# Reviewing a minibinder against a DUF433 domain

The binder covers a mostly helical face of a DUF433 domain-containing protein from Bacteroidota, where a hydrophobic patch is bordered by acidic side chains and short loops. The 91-residue design lays its third helix across that patch, with its first helix and third strand at the edges.

Target sequence: MNNWKNYIVSNEDVLSGKPAIAGTRISVEHIIDLLAQGWNEQQILENYPRLKQEHLTAVFSYIQECMQDGLLYDLVK

Starting binder: SYPLTPEQKAVNKHFLELREKILNAKSEEEMEKLLTDFGKENPLSVTITPKEITITMNGTTVTYPKSRDKARKSYIKYFAVALRLLFRLNQ

Predicted complex (target, then binder):
């Protein structure tokens, strides 16, 4: 896992403050939707060329922290 | 890329089948039975309490809360996220 704080940002001007991958308009919620559709990480990286492995690692580190902190409802509704 | 082990690939393939079954489920009880049966059919354990779902693979455990809305898509999203996290923690 990596330090997700360098990669996941919330900005009220972008996606209404939803957590997103820095420098993109790709939300953590969108990544979760792809996983729910059965996508694996390789498929995500192939279809989102701006994303790198470290971005997905940050997403999972963020999700893990949300699970530990009781904040998963806010992320996946 | 983050390669899956052969065991994880097999579980991931079965997840696609589970997803379709959950989308057609008619009750919360049926969805939860589909999850526990998935655990029995794969090298994975699924335990469900009133508030939480716990999945275990090769001694590594992920626990997450049930969704508030109890919707089919929510059961799928939460499980998919937990399963992927479990795969990473197993490596």
């Amino acid at each position: 896992m990596n330090n997700w704080k360098n990669y996941i940002v919330s900005n009220e001007d972008v996606l209404s403050g939803k957590p997103a991958i820095a420098g993109t308009r790709i939300s953590v919620e969108h990544i979760i939707d792809l996983l729910a559709q059965g996508w694996n990480e390789q498929q995500i990286l192939e279809n989102y060329p701006r994303l790198k492995q470290e971005h997905l690692t940050a997403v999972f580190s963020y999700i893990q922290e949300c699970m530990q902190d009781g904040l998963l409802y806010d992320l996946v509704k | 890329s983050y390669p899956l082990t052969p065991e994880q690939k097999a579980v991931n393939k079965h997840f696609l089948e589970l997803r379709e079954k959950i989308l057609n489920a008619k009750s919360e009880e049926e969805m939860e039975k589909l999850l526990t049966d998935f655990g029995k059919e794969n090298p994975l354990s699924v335990t469900i309490t009133p508030k939480e779902i716990t999945i275990t693979m090769n001694g590594t455990t992920v626990t997450y809360p049930k969704s508030r809305d109890k919707a089919r898509k929510s059961y799928i999203k939460y499980f998919a996220v937990a399963l992927r996290l479990l795969f990473r923690l197993n490596q």

All structures are predicted, and every effect comes from comparing computed interfaces, with nothing measured. Each candidate is judged against the parent, the best design up to that point.

## The binder's scaffold and the face around target Ala36

The first candidate carries Leu44Met, at a binder loop residue with no steady target contact. Predicted binding is sharply reduced. No reliable bound arrangement emerges, and the contacts do not explain why, though the leucine may support the binder's own fold.

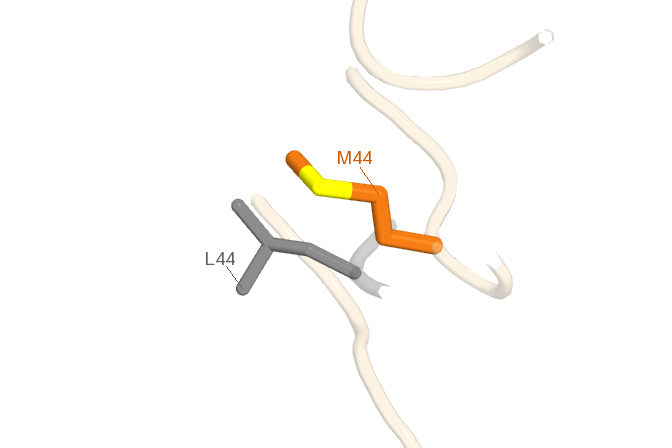
Leu44Met overlaid on the parent's pose, with no target residue near enough to draw; close-ups show old side chains in gray, new ones in orange and target residues in blue. Only one of the repeated predictions is pictured each time, with dashes for its possible hydrogen bonds; only those that persist from model to model count as bonds in the text.

Ala80Glu replaces a third-helix methyl group that rests on target Ala36. The modelled interaction gets much weaker. The binder's placement becomes uncertain, probably because a long, charged side chain fits poorly where the helices approach so closely.

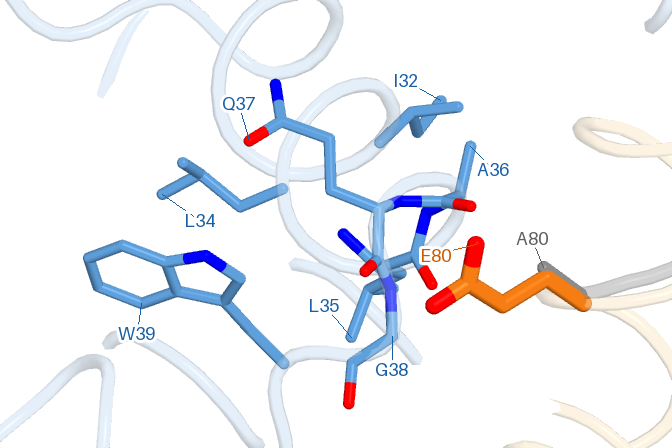
Ala80Glu overlaid on the parent's pose, beside target Ile32 and Leu34 through Trp39.

Next comes Tyr2Leu/Lys77Ala/Ala82Leu. Binder Tyr2 lies against target Glu41, binder Lys77 contacts target Ile32 and Ala36 and forms a salt bridge with Asp33, and binder Ala82 grazes target Met67. Predicted binding falls steeply. Leu2 only brushes target Gln53, Ala77 meets target Val76, and Leu82 presses on target Met67, while binder Val62 and Pro65 lose their contacts. The missing salt bridge is a plausible cost, but no mutation is isolated.

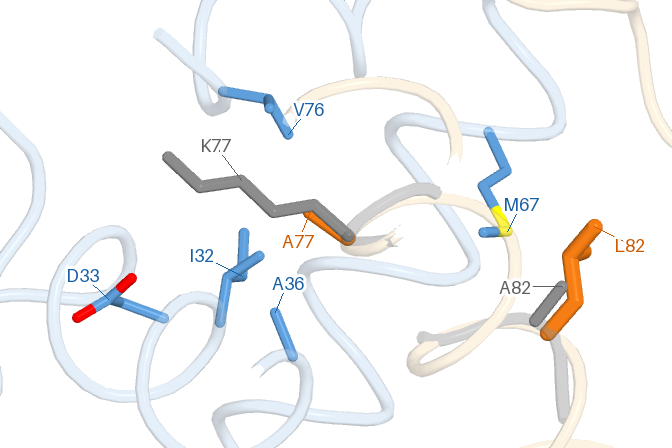
Lys77Ala and Ala82Leu with target Ile32, Asp33, Ala36, Met67 and Val76.

Arg19Leu/Ala80Met changes both binder residues at once near target Ala36: first-helix Arg19 hydrogen-bonds to its backbone and leans on target Gln37, while Ala80 touches it directly. The modelled interaction is far weaker. The complex is too uncertain to read contacts from, but leucine's side chain cannot donate that hydrogen bond, and methionine may be too bulky.

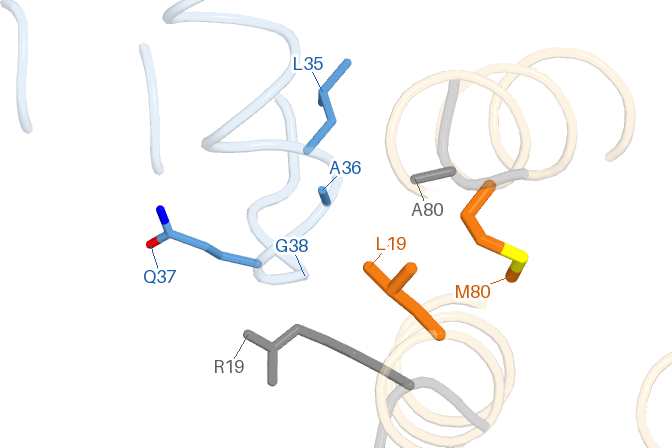
Arg19Leu and Ala80Met overlaid on the parent's pose, near target Leu35, Ala36, Gln37 and Gly38.

## The end of the third helix and the flanking arginines

Leu89Met alters a binder residue that skims target Met1 and Gln64. Predicted binding is essentially unchanged, and the parent stays. Methionine still skims target Gln64, while binder Lys77 slips off target Ala36. This peripheral position seems to accept either hydrophobic side chain.

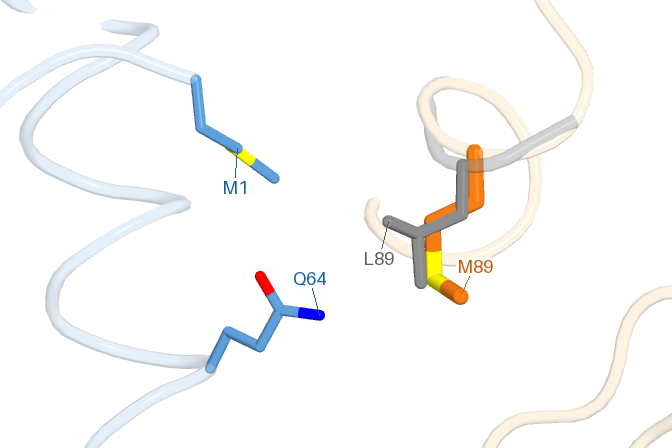
Leu89Met with target Met1 and Gln64.

Ala80Val/Ala82Asn/Leu89Met combines that swap with mutations at the binder alanines facing target Ala36 and Met67, respectively. This time the modelled interaction weakens greatly. No dependable pose is found. Since Leu89Met alone is neutral, suspicion falls on the branched valine, the polar asparagine, or both.

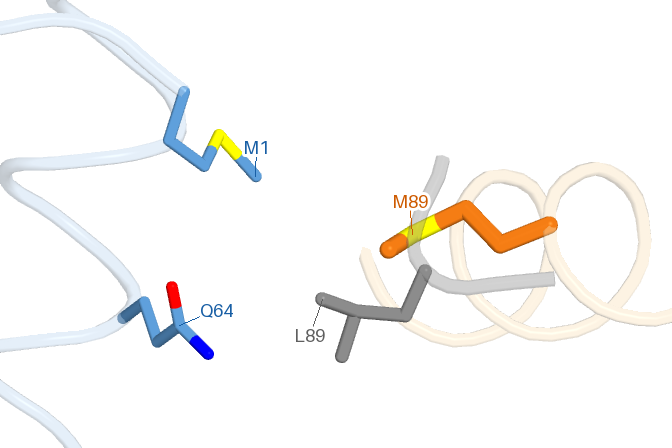
Leu89Met from this candidate overlaid on the parent's pose, beside target Met1 and Gln64.

In Arg19Val/Arg68Leu, the binder exchanges the arginine at target Ala36 and Gln37, and a loop arginine lying against target Tyr73. Predicted binding drops a long way. The model cannot settle on a complex. Both replacements give up reach, hydrogen bonding and positive charge, any of which could matter on this acid-rimmed face.

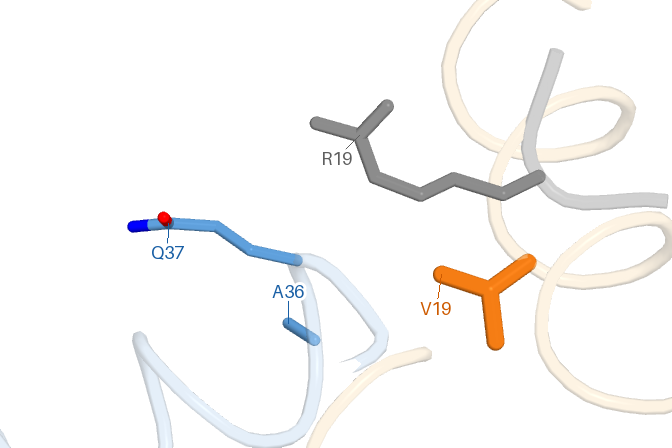
Arg19Val overlaid on the parent's pose, near target Ala36 and Gln37.

## The strand edge and the central helix

Pro65Asp sits in the binder's third strand, where the proline contacts target Leu72. Predicted binding is improved, and this candidate becomes the parent. Asp65 only grazes target Gly70, but neighboring binder Tyr64 now rests on target Leu72. Removing proline's backbone constraint may let the strand settle differently, since the aspartate contributes little direct contact.

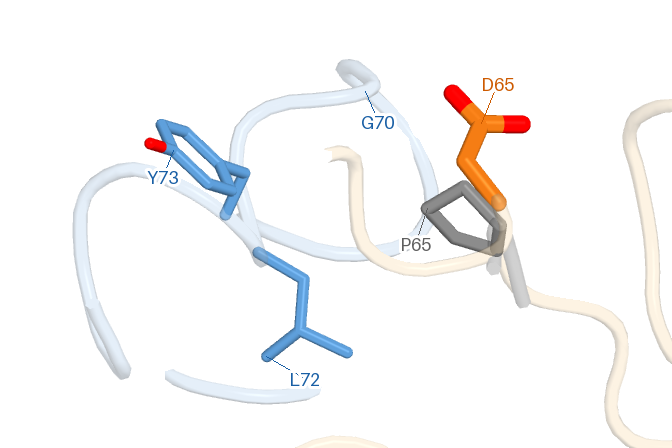
Pro65Asp with target Gly70, Leu72 and Tyr73.

Arg19Gln/Asp65Leu/Lys77Phe changes the binder's hydrogen-bond donor to target Ala36, its light contact with target Gly70, and its salt bridge to target Asp33. A much weaker modelled interaction results. The binding geometry is unresolved. Glutamine may be too short to stand in for arginine, and phenylalanine cannot pair with an acid, but the effects are inseparable.

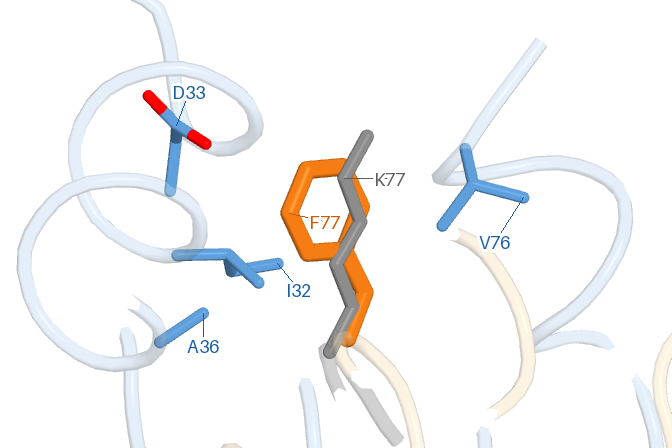
Lys77Phe with target Ile32, Asp33, Ala36 and Val76.

Arg19Met/Val81Ala pairs another mutation of the arginine at target Ala36 and Gln37 with one at binder Val81, which nestles against target Ile32 and Ile63. Predicted binding is heavily reduced. No trustworthy pose remains. Methionine offers length without a hydrogen-bond donor, and alanine probably leaves the hydrophobic patch underfilled.

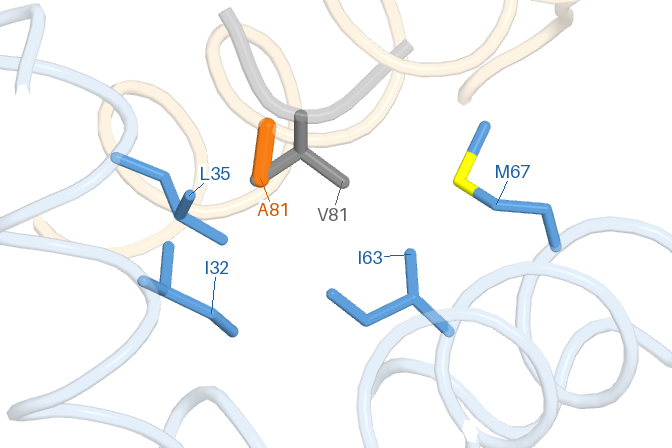
Val81Ala with target Ile32, Leu35, Ile63 and Met67.

The next candidate is Leu16Ile/Ala80Lys/Arg84His. In the parent, binder Leu16 contacts target Gly38, Ala80 lightly touches target Leu35 and Ala36, and Arg84 lies along target Leu35, Asn40 and Phe60. The modelled interaction gets far weaker. With the placement in doubt, crowding by lysine and the shorter reach of histidine are only possible explanations.

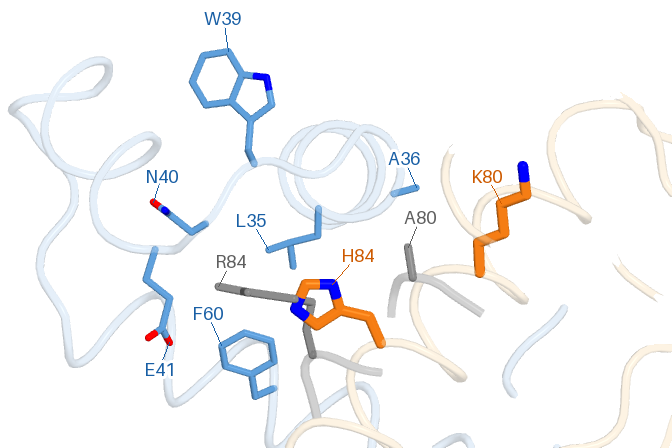
Arg84His and Ala80Lys with target Leu35, Ala36, Trp39, Asn40, Glu41 and Phe60.

## The target's C-terminal helix

Ala10Glu/Tyr78Gly involves a first-helix alanine with no steady target contact and a third-helix tyrosine that covers target Leu72 and Val76 and hydrogen-bonds to the Tyr73 backbone. Predicted binding improves, so both mutations are carried forward. Glu10 stays clear of the target, and Gly78 just brushes target Leu72 and Tyr73. Binder Ser67 takes over from Arg68 against target Tyr73. The tyrosine may have fitted awkwardly despite its contacts, although Glu10 could also contribute.

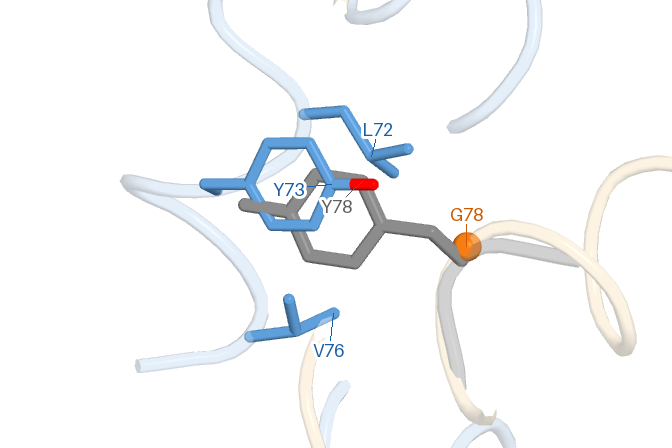
Tyr78Gly with target Leu72, Tyr73 and Val76.

Leu23Lys/Asn24Lys/Gly78Met changes first-helix residues that lack steady target contacts, along with the glycine next to target Leu72 and Tyr73. The modelled interaction gets stronger, and all three enter the parent. The lysines make no steady contact, but Met78 fits against target Leu72, Tyr73 and Val76. Binder Arg68 regains target Tyr73 and forms a salt bridge with Asp74, and binder Arg19 adds a hydrogen bond to the target Gln37 backbone. Methionine plausibly fills the space more flexibly than tyrosine and supports the helix better than glycine, though the lysines may help by complementing the target's negative charge.

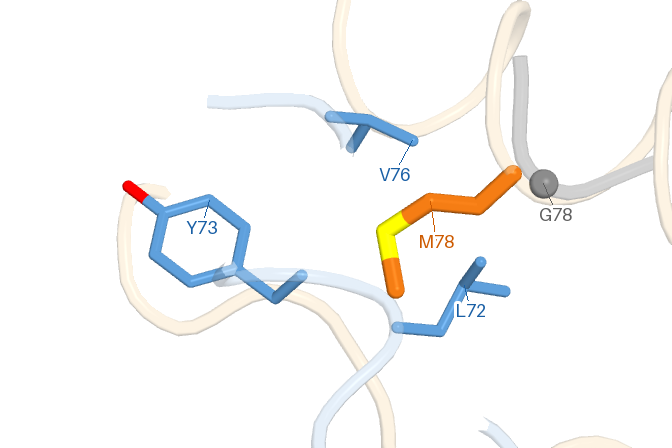
Gly78Met with target Leu72, Tyr73 and Val76.

## The acidic rim and hydrophobic center

Lys77Arg/Ala80Pro acts on the binder lysine that now pairs with target Glu29 and Asp33 and touches Val76, and on the alanine against target Ala36. Predicted binding is greatly reduced. Arg77 keeps the Asp33 salt bridge but loses Glu29, and both new residues contact target Ala36. Binder Arg19 loses its hydrogen bond to that residue and its packing on target Gln37. Proline may distort the helix, or arginine may suit the acidic pair less well.

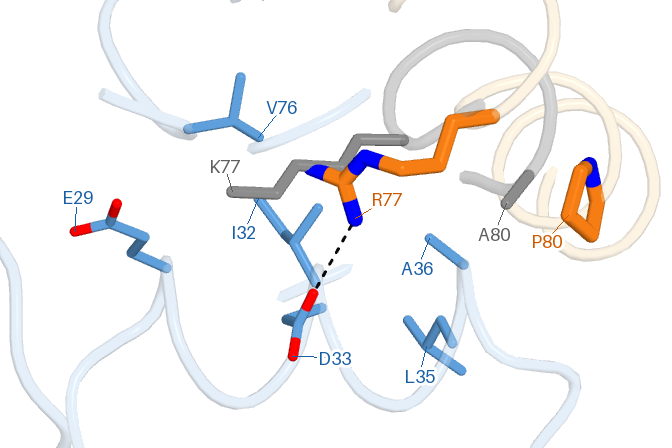
Lys77Arg and Ala80Pro with target Glu29, Ile32, Asp33, Leu35, Ala36 and Val76.

Val81Trp/Arg88Asn replaces the binder valine seated among target Ile32, Ile63 and Leu72, and the arginine that pairs with target Glu41, hydrogen-bonds to Thr57 and lies on Phe60. The modelled interaction weakens markedly. No convincing complex forms. Tryptophan probably overfills the site, and asparagine lacks arginine's reach and charge; either could be responsible.

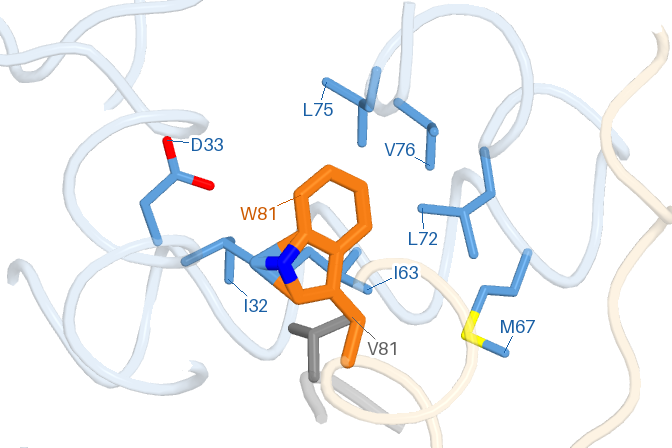
Val81Trp with target Ile32, Asp33, Ile63, Met67, Leu72, Leu75 and Val76.

Leu85Arg changes the binder leucine lying across target Phe60, Gln64 and Met67. Predicted binding suffers a large loss. The pose becomes unreliable, likely because a bulky charged group is hard to bury on this largely nonpolar surface.

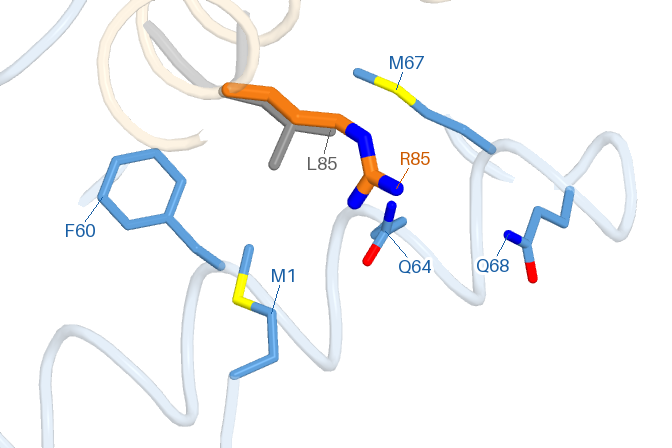
Leu85Arg overlaid on the parent's pose, near target Met1, Phe60, Gln64, Met67 and Gln68.

## The strand and loop beside target Tyr73

Asp65Pro/Asp69Tyr restores the original proline where binder Asp65 grazes target Gly70, and replaces a loop aspartate that touches and hydrogen-bonds to target Tyr73. The modelled interaction gets weaker, and the parent is kept. Pro65 contacts target Gln68 and Gly70 and makes a backbone hydrogen bond to Tyr73, but Tyr69 finds no steady partner. Binder Tyr64 leaves target Leu72, mirroring the earlier proline swap, and binder Arg68 leaves target Tyr73. Both mutations may contribute.

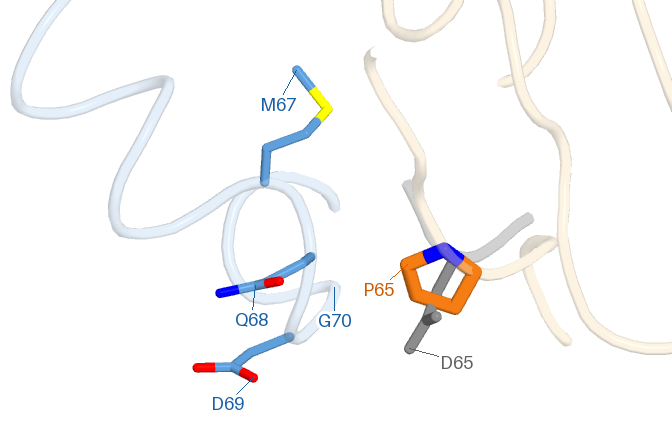
Asp65Pro with target Met67, Gln68, Asp69 and Gly70.

## What this surface wants

The best design carries Ala10Glu/Leu23Lys/Asn24Lys/Pro65Asp/Tyr78Met. Its predicted binding is far better than the starting binder's, and its interface is modelled with confidence.

Final binder: SYPLTPEQKEVNKHFLELREKIKKAKSEEEMEKLLTDFGKENPLSVTITPKEITITMNGTTVTYDKSRDKARKSYIKMFAVALRLLFRLNQ

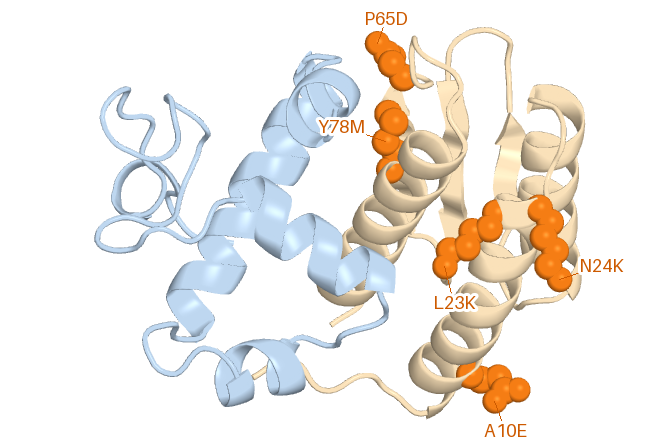
The final complex, with the target pale blue, the binder pale orange, and side chains that differ from the start as orange spheres.

The predictions favor a third helix with closely fitted nonpolar side chains: small Ala80 against target Ala36, medium-sized Val81 among target Ile32, Ile63 and Leu72, Leu85 on target Phe60 and Met67, and flexible Met78 on target Leu72, Tyr73 and Val76.

Around that center, they favor long basic side chains. Binder Lys77 pairs with target Glu29 and Asp33, Arg88 with target Glu41, and Arg68 with target Asp74. Binder Arg19 hydrogen-bonds to the target backbone at Ala36 and Gln37, and Arg84 does so at Trp39. Support for these residues, and for Val81, comes from contacts and combined mutations, so their individual contributions remain uncertain.

At the strand edge, the predictions prefer aspartate to proline at binder position 65, with Tyr64 on target Leu72 and Asp69 bonded to target Tyr73. Binder position 89 tolerates leucine or methionine. The clearest things to avoid are glutamate at binder position 80, arginine at 85 and methionine at 44, each of which sharply reduces predicted binding on its own.